# Reading an antibody interface on a response regulator

The target, a response regulator from Halalkalibacter oceani (possibly a single domain): MERILICDDSRFIRSVLKDIFVKLGHTVIDEVSNGAEAIQAYEYYQPSLVTLDLEMPGIDGIRALQLLVTSFPKAKVIIISGNRNKELLFESLRSGAKYYISKPVTEDKIIDAFRKLNISTS

The starting binder, an antibody Fv with heavy and light chains: VH: EVQLVQSGAEVKKPGESLRISCKGSGYDLDNYFIEWVRQMPGKGLEWMGDIFLDMDLLTYSPSFQGHVTISADKSISTAYLQWSSLKASDTAMYYCARPGRAGYDLESYWGQGTLVTVSS VL: DIVMTQTPLSLPVTPGEPASISCKSSQSLLLKQLGQNRLTWYLQKPGQSPQLLIYWASNRASGVPDRFSGSGSGTDFTLKISRVEAEDVGVYYCQNTVSLTRTFGQGTKLEIK

A model of the two together, with the target as the first chain:
């Protein structure tokens, strides 16, 4: 069972992710809406998984990613992105993201990502 | 210990097909990039393209787009470089590499190279 | 694509003396989001695969002697060897590692004269 931190500035996307994660038997321990909050929440809660939106204002998503993976080497970060900018996506993976999920977010996409990361789907 | 082991040297004729391989070992089965680099005899390094294993995320250098195919099989940690019809100008050493990754291992690992000789 | 231009292309050096290699890019290699200059240096010794020397313009890879140093930003980068040793012979390459197409410079052949 994973303890999941959701970082996305869209309440709708956070709600979709939470419903899916809970259905798959995981706990959402916090939801935050920007990178600074994600770093603080990670330090406080020590989650086992973070989902991180690349489309947060400015460069916040990619910067938050690098801070998370360098400050917390065991962090598993999945990128959520509706932006098809290939350059930013490749950079997030090179910067330490474990996987990415394209918007719109679906249960099948989450299950596929979790299986590749050896995370329970049942 | 991280290693990239490439398939052996090849001697081929123009028009023949070929697939060479790059197998990774000694690290976790996380998703990662494998790059392909050509070095023609007596020449410098040329970046051919890369693949993020498991997700079909590919980039080709414009010079190689349509001339080679890059693919991978993550289940055996192997990347492939393939030609459907070799030309004499494809004679070169081919390297695979795994670039460094921020927050993890910043080292770059290179295969030993695969010499491909194409002559009539 | 970002064009990478190295100078000189051939660099004969007397052992014990310094060496300097220039790498210039046609576009900035600064990844603005992270403030990192994504320029990578390699050495290919005779008969060997390339080996990493410097990543992100100025960071030495593991096991690289501190006589090697990288500097520069934006479009202008330099690799320096403070005192060349016989084992430093080979071809030095810079590589653009900021964009999707990760182009190499032409190479600089370092030789003992």
């Amino acid at each position: 069972m994973e303890r999941i931190l959701i970082c996305d500035d869209s309440r709708f996307i956070r709600s979709v992710l939470k419903d899916i994660f809970v259905k798959l038997g995981h706990t959402v321990i916090d939801e935050v809406s920007n990178g600074a909050e994600a770093i603080q929440a990670y330090e406080y809660y020590q989650p086992s998984l973070v989902t991180l939106d690349l489309e947060m204002p400015g460069i916040d998503g990619i910067r938050a990613l690098q801070l998370l993976v360098t400050s917390f080497p065991k962090a598993k970060v999945i990128i959520i992105s509706g932006n098809r900018n290939k350059e930013l996506l490749f950079e997030s993976l090179r910067s330490g993201a474990k996987y990415y999920i394209s918007k719109p977010v679906t249960e099948d996409k989450i299950i596929d990502a979790f299986r590749k990361l050896n995370i329970s789907t049942s | 210990e991280v290693q990239l082991v490439q398939s052996g040297a090849e001697v081929k004729k123009p028009g023949e097909s070929l697939r060479i391989s790059c197998k990774g070992s000694g690290y976790d089965l996380d998703n990662y990039f494998i790059e392909w680099v050509r070095q023609m005899p007596g020449k410098g390094l040329e970046w051919m393209g890369d693949i993020f294993l498991d997700m079909d995320l590919l980039t080709y250098s414009p010079s190689f787009q349509g001339h080679v195919t890059i693919s991978a099989d993550k289940s055996i940690s192997t990347a492939y470089l393939q030609w459907s019809s070799l030309k004499a100008s494809d004679t070169a050493m081919y390297y695979c590499a795994r670039p460094g990754r921020a927050g993890y291992d910043l080292e770059s690992y290179w295969g030993q190279g695969t010499l491909v000789t194409v002559s009539s | 694509d970002i064009v990478m231009t190295q100078t000189p292309l051939s660099l004969p050096v007397t052992p014990g003396e310094p060496a300097s290699i220039s790498c210039k890019s046609s576009q900035s290699l600064l990844l603005k989001q992270l403030g990192q200059n994504r320029l990578t240096w390699y050495l290919q010794k005779p008969g060997q695969s390339p080996q990493l020397l410097i990543y992100w313009a100025s960071n030495r890879a593991s096991g690289v002697p501190d006589r090697f140093s990288g500097s520069g930003s934006g479009t202008d980068f330099t690799l320096k060897i403070s005192r060349v040793e016989a084992e430093d012979v080979g071809v030095y390459y810079c590589q653009n590692t900021v964009s999707l197409t990760r182009t190499f410079g032409q190479g600089t052949k370092l030789e003992i004269k």

The site centers on the target's helical stretch from Lys86 to Ser95, where hydrophobic Phe90 and Leu93 sit beside charged Glu91 and Arg94. Ile62, Arg63 and Gln66 flank one side, and Lys98, Tyr99, Lys116 and Leu117 the other.

Numbering is sequential along each chain. Residues marked heavy or light are the binder's, and all others are the target's. Every structure here, and every gain, loss or tie, is a computational estimate rather than a measurement. Each variant is compared with the working design, the best so far.

## The flanks: CDR-H2 and CDR-L1

Heavy Leu58 hydrogen-bonds to Lys86 through its backbone. Is heavy L58P likely to hurt the interaction?

Prediction: Yes, badly. The hydrogen bond survives and heavy Thr59 gains contact with Phe90, so the contacts do not explain the loss. Proline may strain the local backbone.

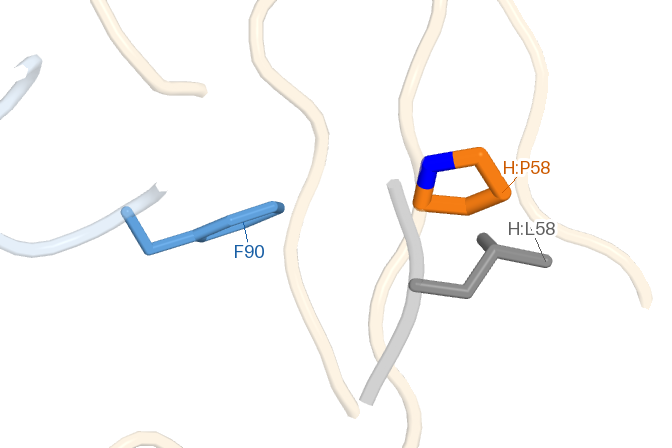
Heavy L58P near Phe90, with the old side chain gray, the new one orange and target residues blue. Here and below, any dashes link polar atoms that lie close in one sampled model; some don't hold up in repeat predictions, and the text doesn't count them.

Light Leu31 rests against Glu91, and light Gln36 hydrogen-bonds to Gln66. Does light L31N/Q36Y improve affinity?

Prediction: No, affinity drops sharply. The model cannot place this variant reliably. Lost packing or a disrupted polar pairing could be responsible, but the mutations cannot be separated.

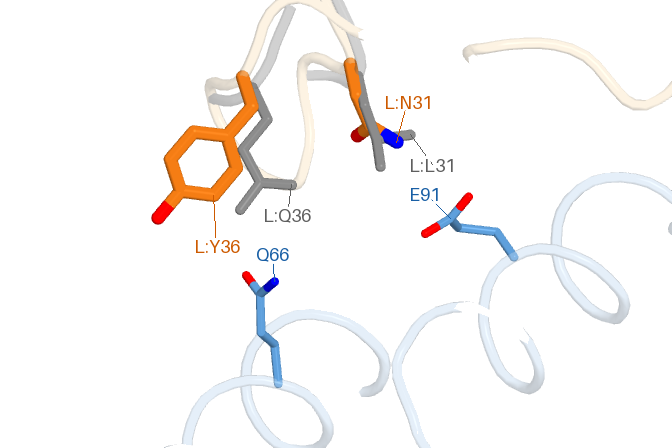
Light L31N/Q36Y laid onto the earlier design's pose, with Gln66 and Glu91.

Heavy Asp54 has a backbone hydrogen bond with Lys116. Is heavy D54Q worth synthesizing for tighter binding?

Prediction: Yes, likely worth it. Heavy Gln54 lies against Tyr99 and Leu117, and a longer, uncharged side chain probably suits these hydrophobic neighbors. This becomes the working design.

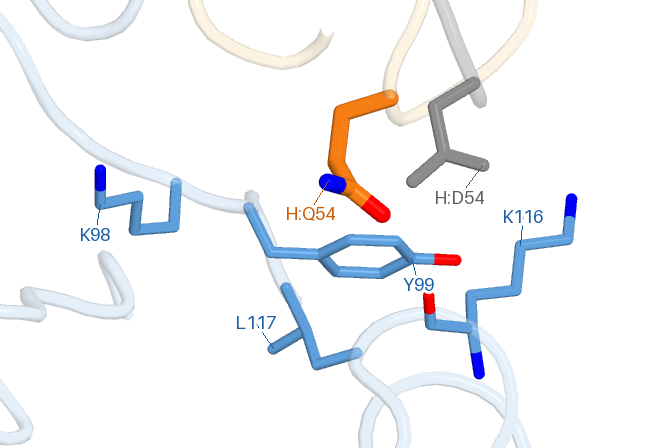
Heavy D54Q among Lys98, Tyr99, Lys116 and Leu117, with the old binder laid onto the new pose.

## CDR-H3 and its neighbors

Heavy Ala102 touches Ser95, and light Leu31 touches Glu91. Would heavy A102P with light L31F weaken the interaction?

Prediction: Yes, it likely would. The proline keeps Ser95, while the phenylalanine keeps Glu91 and adds Ile62. These contacts offer no clear cause.

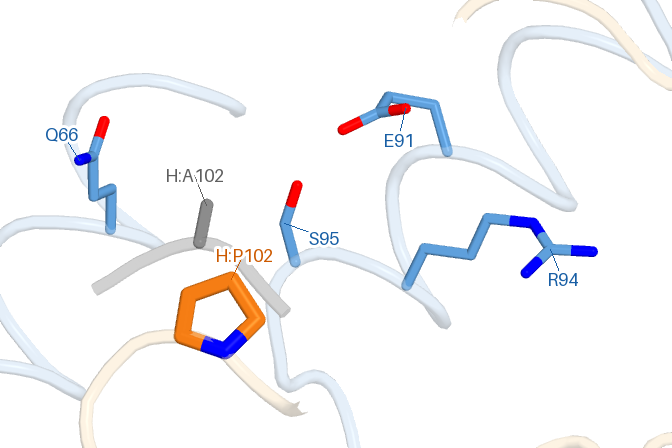
Heavy A102P with Gln66, Glu91, Arg94 and Ser95.

In the working design, heavy Phe52 contacts Leu93, heavy Ala102 meets Ser95 and heavy Tyr104 leans on Pro73, while heavy Glu107 has no lasting contact. Does heavy F52Y/A102P/Y104E/E107K raise affinity?

Prediction: Yes, affinity improves. Heavy Tyr52 keeps Leu93 and hydrogen-bonds to the Lys98 backbone, heavy Pro102 adds Gln66, and heavy Glu104 forms a salt bridge with Lys98. Heavy Lys107 stays off the target. The new polar pairings plausibly help, though no mutation can take sole credit. All four are carried forward.

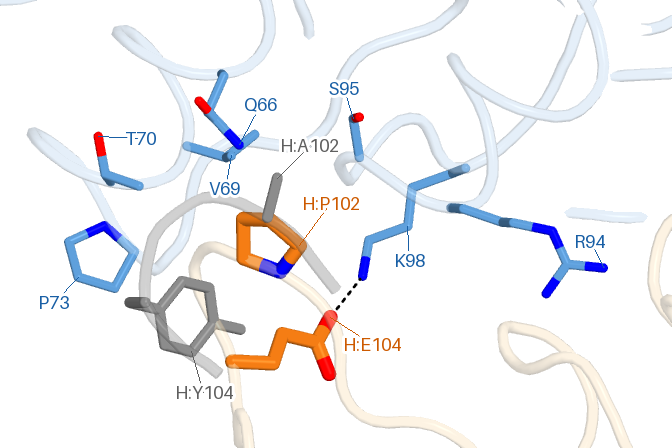
Heavy A102P/Y104E with nearby Gln66, Pro73, Ser95 and Lys98.

## The central helix and its surroundings

Heavy Asp50 forms a salt bridge with Arg94, and light Leu34 nestles against Ile62, Arg63 and Gln66. Is heavy D50K with light L34F worth making?

Prediction: No, it probably binds far worse. No dependable pose emerges. A lysine facing Arg94 would turn attraction into repulsion, although the bulkier light Phe34 may contribute too.

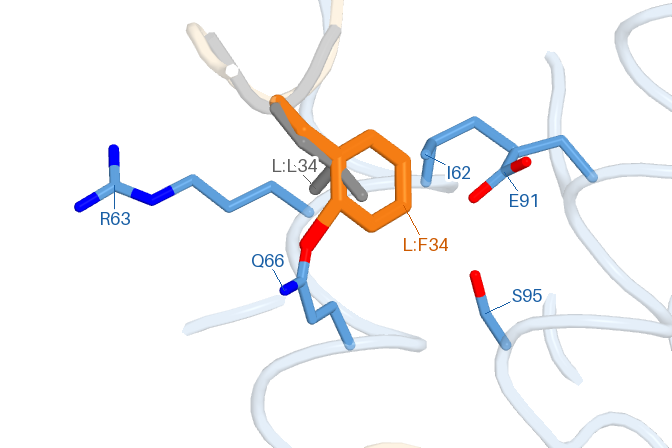
Light L34F with surrounding residues including Ile62, Arg63 and Gln66.

Heavy Tyr52 holds Leu93 and the Lys98 backbone, heavy Gln54 covers Tyr99 and Leu117, and heavy Leu58 grazes Lys86 and Phe90. Heavy Arg101 hydrogen-bonds to the backbone of Leu93, Gly96 and Ala97, despite sitting near positive Lys98. Is heavy Y52F/Q54N/L58I/R101Q likely to do harm?

Prediction: Yes, binding likely weakens. Heavy Phe52 still packs but loses its hydrogen bond, heavy Asn54 trades its packing for a bond to the Lys98 backbone, and heavy Ile58 loses touch. Heavy Gln101 only skims Leu93 through Gly96. A looser hold on the target's backbone may outweigh the relief of charge repulsion.

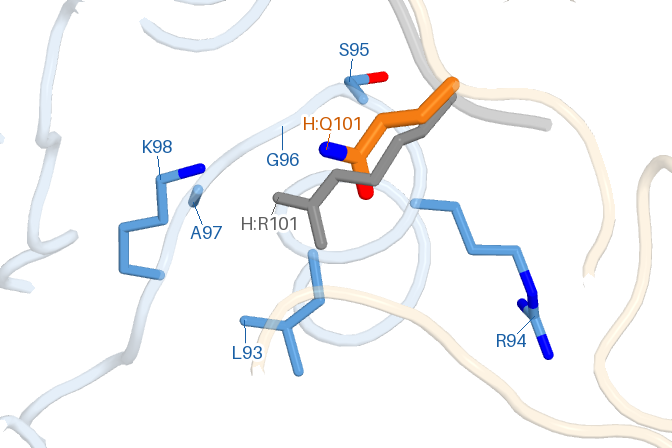
Heavy R101Q beside the stretch from Leu93 to Lys98.

Heavy Asp50 pairs with Arg94, while light Ser99 has no regular partner. Does heavy D50W with light S99R tighten binding?

Prediction: No, affinity falls. The tryptophan lies against Phe90 and Arg94, and light Arg99 forms a salt bridge with Glu87. Heavy Thr59 also reaches Phe90, and light Leu100 gains a backbone hydrogen bond with Glu87. These additions apparently cannot replace an acid beside Arg94.

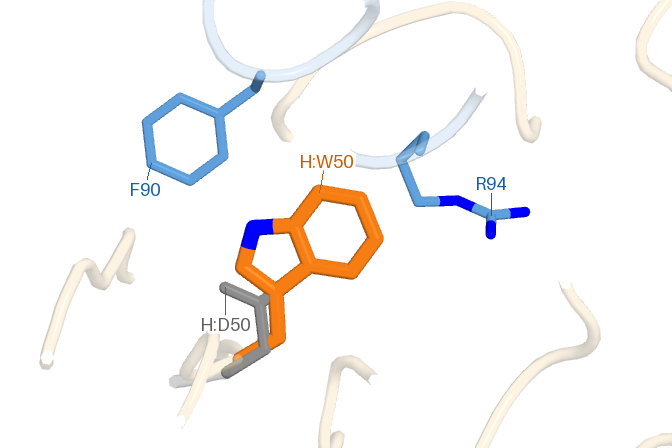
Heavy D50W with Phe90 and Arg94.

Heavy Phe33 sits on Phe90, Leu93 and Arg94, and heavy Gly103 brushes Val69, Thr70 and Pro73. Does heavy F33Y/G103N merit synthesis?

Prediction: No, it probably binds much worse. The tyrosine loses Phe90, while the asparagine presses on Val69 and Pro73. Heavy Gln54 gains a bond to the Lys116 backbone, but contacts elsewhere with Leu93, Lys98 and Gln66 disappear. Either added group could be crowding the interface.

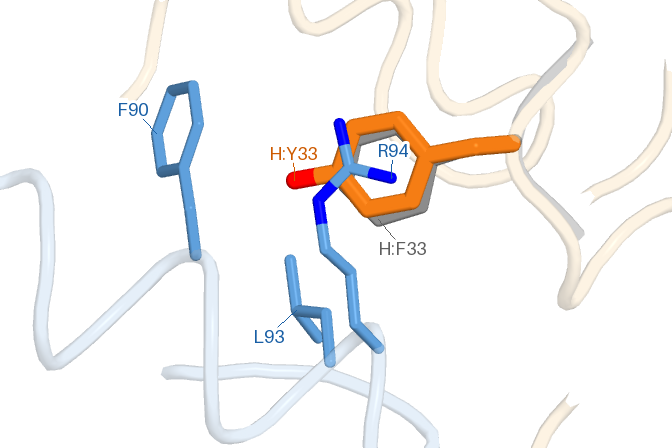
Heavy F33Y with Phe90, Leu93 and Arg94.

Light Leu31 still rests on Glu91. Does light L31F alone hurt the interaction?

Prediction: No, it probably stays about the same. The ring adds Ile62, while contacts elsewhere with Gly96, Lys98 and Gln66 lapse. The position seems to tolerate a larger hydrophobe without benefiting, so the working design keeps leucine.

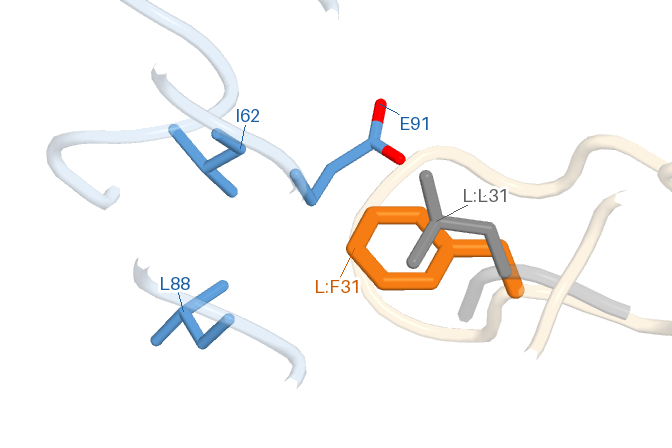
Light L31F with Ile62, Leu88 and Glu91.

Heavy Phe33 covers Phe90, Leu93 and Arg94, and heavy Asp56 just reaches Lys116. Light Leu34 meets Ile62, Arg63 and Gln66, and light Leu100 lies along Lys86, Glu87 and Phe90. Does heavy F33I/D56Y with light L34F/L100D improve affinity?

Prediction: No, affinity drops steeply. The pose shifts. Heavy Ile33 and light Phe34 keep the same partners, heavy Tyr56 finds none, and light Asp100 gives up packing to sit near Glu87, a probable repulsion. Heavy Asp28 and Asp30 now pair with Lys116, but contacts with Lys98 and Leu117 are lost.

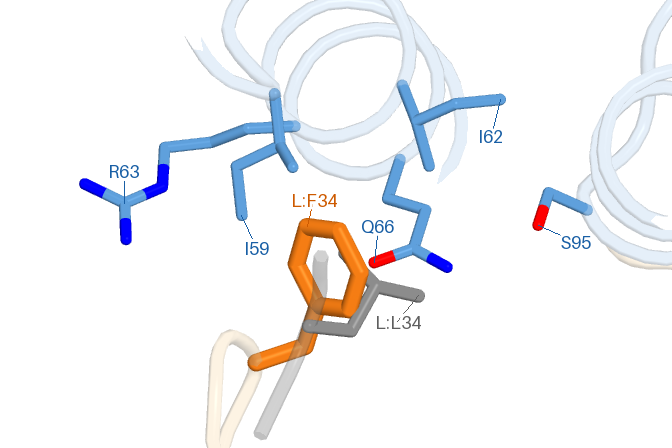
Light L34F with neighbors including Ile62, Arg63 and Gln66.

Heavy Phe33 remains against Phe90, Leu93 and Arg94 in the working design. Is heavy F33I worth making by itself?

Prediction: No, it probably binds far worse. Isoleucine touches the same residues, yet heavy Asn31 and Tyr52 lose their Lys98 contacts and heavy Gln54 leaves Leu117. New contacts with Lys116, Tyr99 and Phe90 do not compensate. The flat ring probably seats the surrounding loops in a way that a branched side chain cannot.

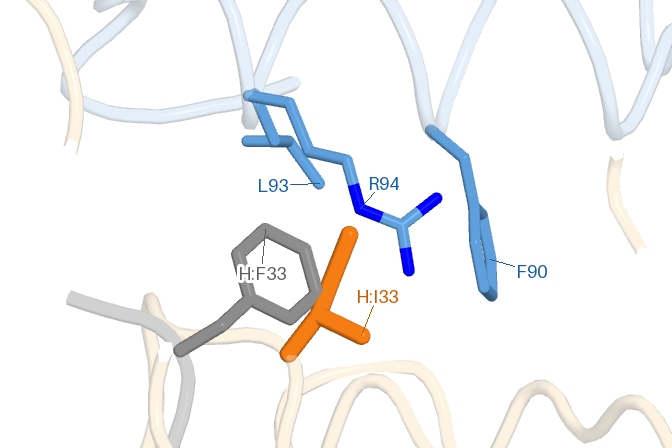
Heavy F33I with Phe90, Leu93 and Arg94.

## In and behind the loops

Neither heavy Leu29 nor heavy Leu106 has a lasting target contact. Is heavy L29F/L106F likely to hurt binding?

Prediction: No, it should actually help. Neither ring settles on the target, and both the heavy Arg101 bond to Gly96 and the heavy Glu104 salt bridge vanish. Contacts do not account for the gain, though firmer packing within the antibody might. Both mutations join the working design.

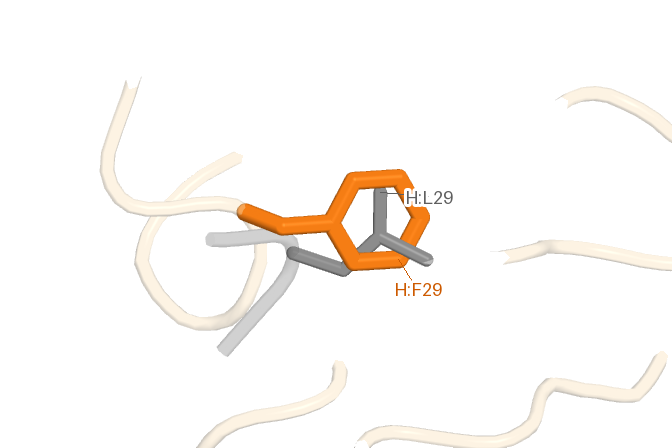
Heavy L29F, with no target residue close enough to draw.

Heavy Phe33 and Asp50 engage the central helix, heavy Gly103 skims Val69, Thr70 and Pro73, and light Leu34 touches Ile62 and Arg63. Does heavy F33R/D50Q/G103V with light L34P increase affinity?

Prediction: No, affinity falls greatly. The model finds no convincing placement. Removing the acid beside Arg94 while adding a positive charge nearby is a plausible cause, but any of the mutations may contribute.

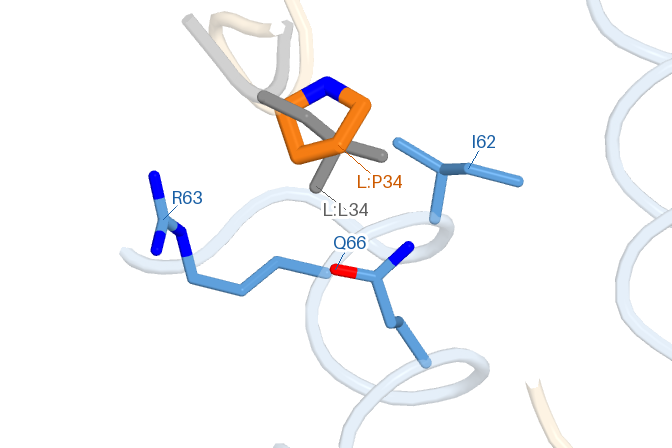
Light L34P laid onto the earlier design's pose, with Ile62, Arg63 and Gln66.

## What this target wants

The best design carries heavy L29F/F52Y/D54Q/A102P/Y104E/L106F/E107K and the original light chain. It is predicted to bind far better than the start, with a confidently modelled interface.

Its sequence: VH: EVQLVQSGAEVKKPGESLRISCKGSGYDFDNYFIEWVRQMPGKGLEWMGDIYLQMDLLTYSPSFQGHVTISADKSISTAYLQWSSLKASDTAMYYCARPGRPGEDFKSYWGQGTLVTVSS VL: DIVMTQTPLSLPVTPGEPASISCKSSQSLLLKQLGQNRLTWYLQKPGQSPQLLIYWASNRASGVPDRFSGSGSGTDFTLKISRVEAEDVGVYYCQNTVSLTRTFGQGTKLEIK

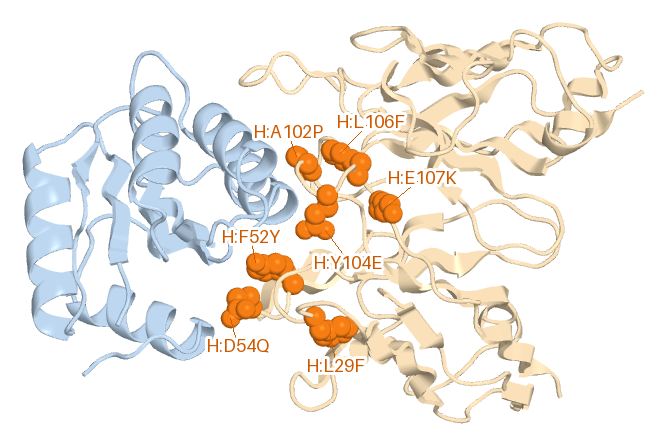
The final complex, with the target pale blue, the binder pale orange and side chains that differ from the start as orange spheres.

At the center, the predictions favor phenylalanine at heavy 33 against Phe90, Leu93 and Arg94, and aspartate at heavy 50 to pair with Arg94. Beside them, they favor neutral glutamine at heavy 54, reaching Leu117. Tyrosine at heavy 52, bonding to the Ala97 and Lys98 backbone, arginine at heavy 101, and phenylalanines behind the interface at heavy 29 and 106 also look favorable, though only from combined mutations.

On the light chain, the best model retains leucines at 31, 34 and 100 for packing, Gln36 for a hydrogen bond to Gln66, and Arg38 for a salt bridge with Glu91.

The predictions argue against isoleucine at heavy 33 and proline at heavy 58. Less directly, they discourage replacing heavy Asp50 or Gly103, or placing an acid at light 100 beside Glu87. Extra contacts alone are a poor guide: they seem useful only when the fit around the central helix is preserved.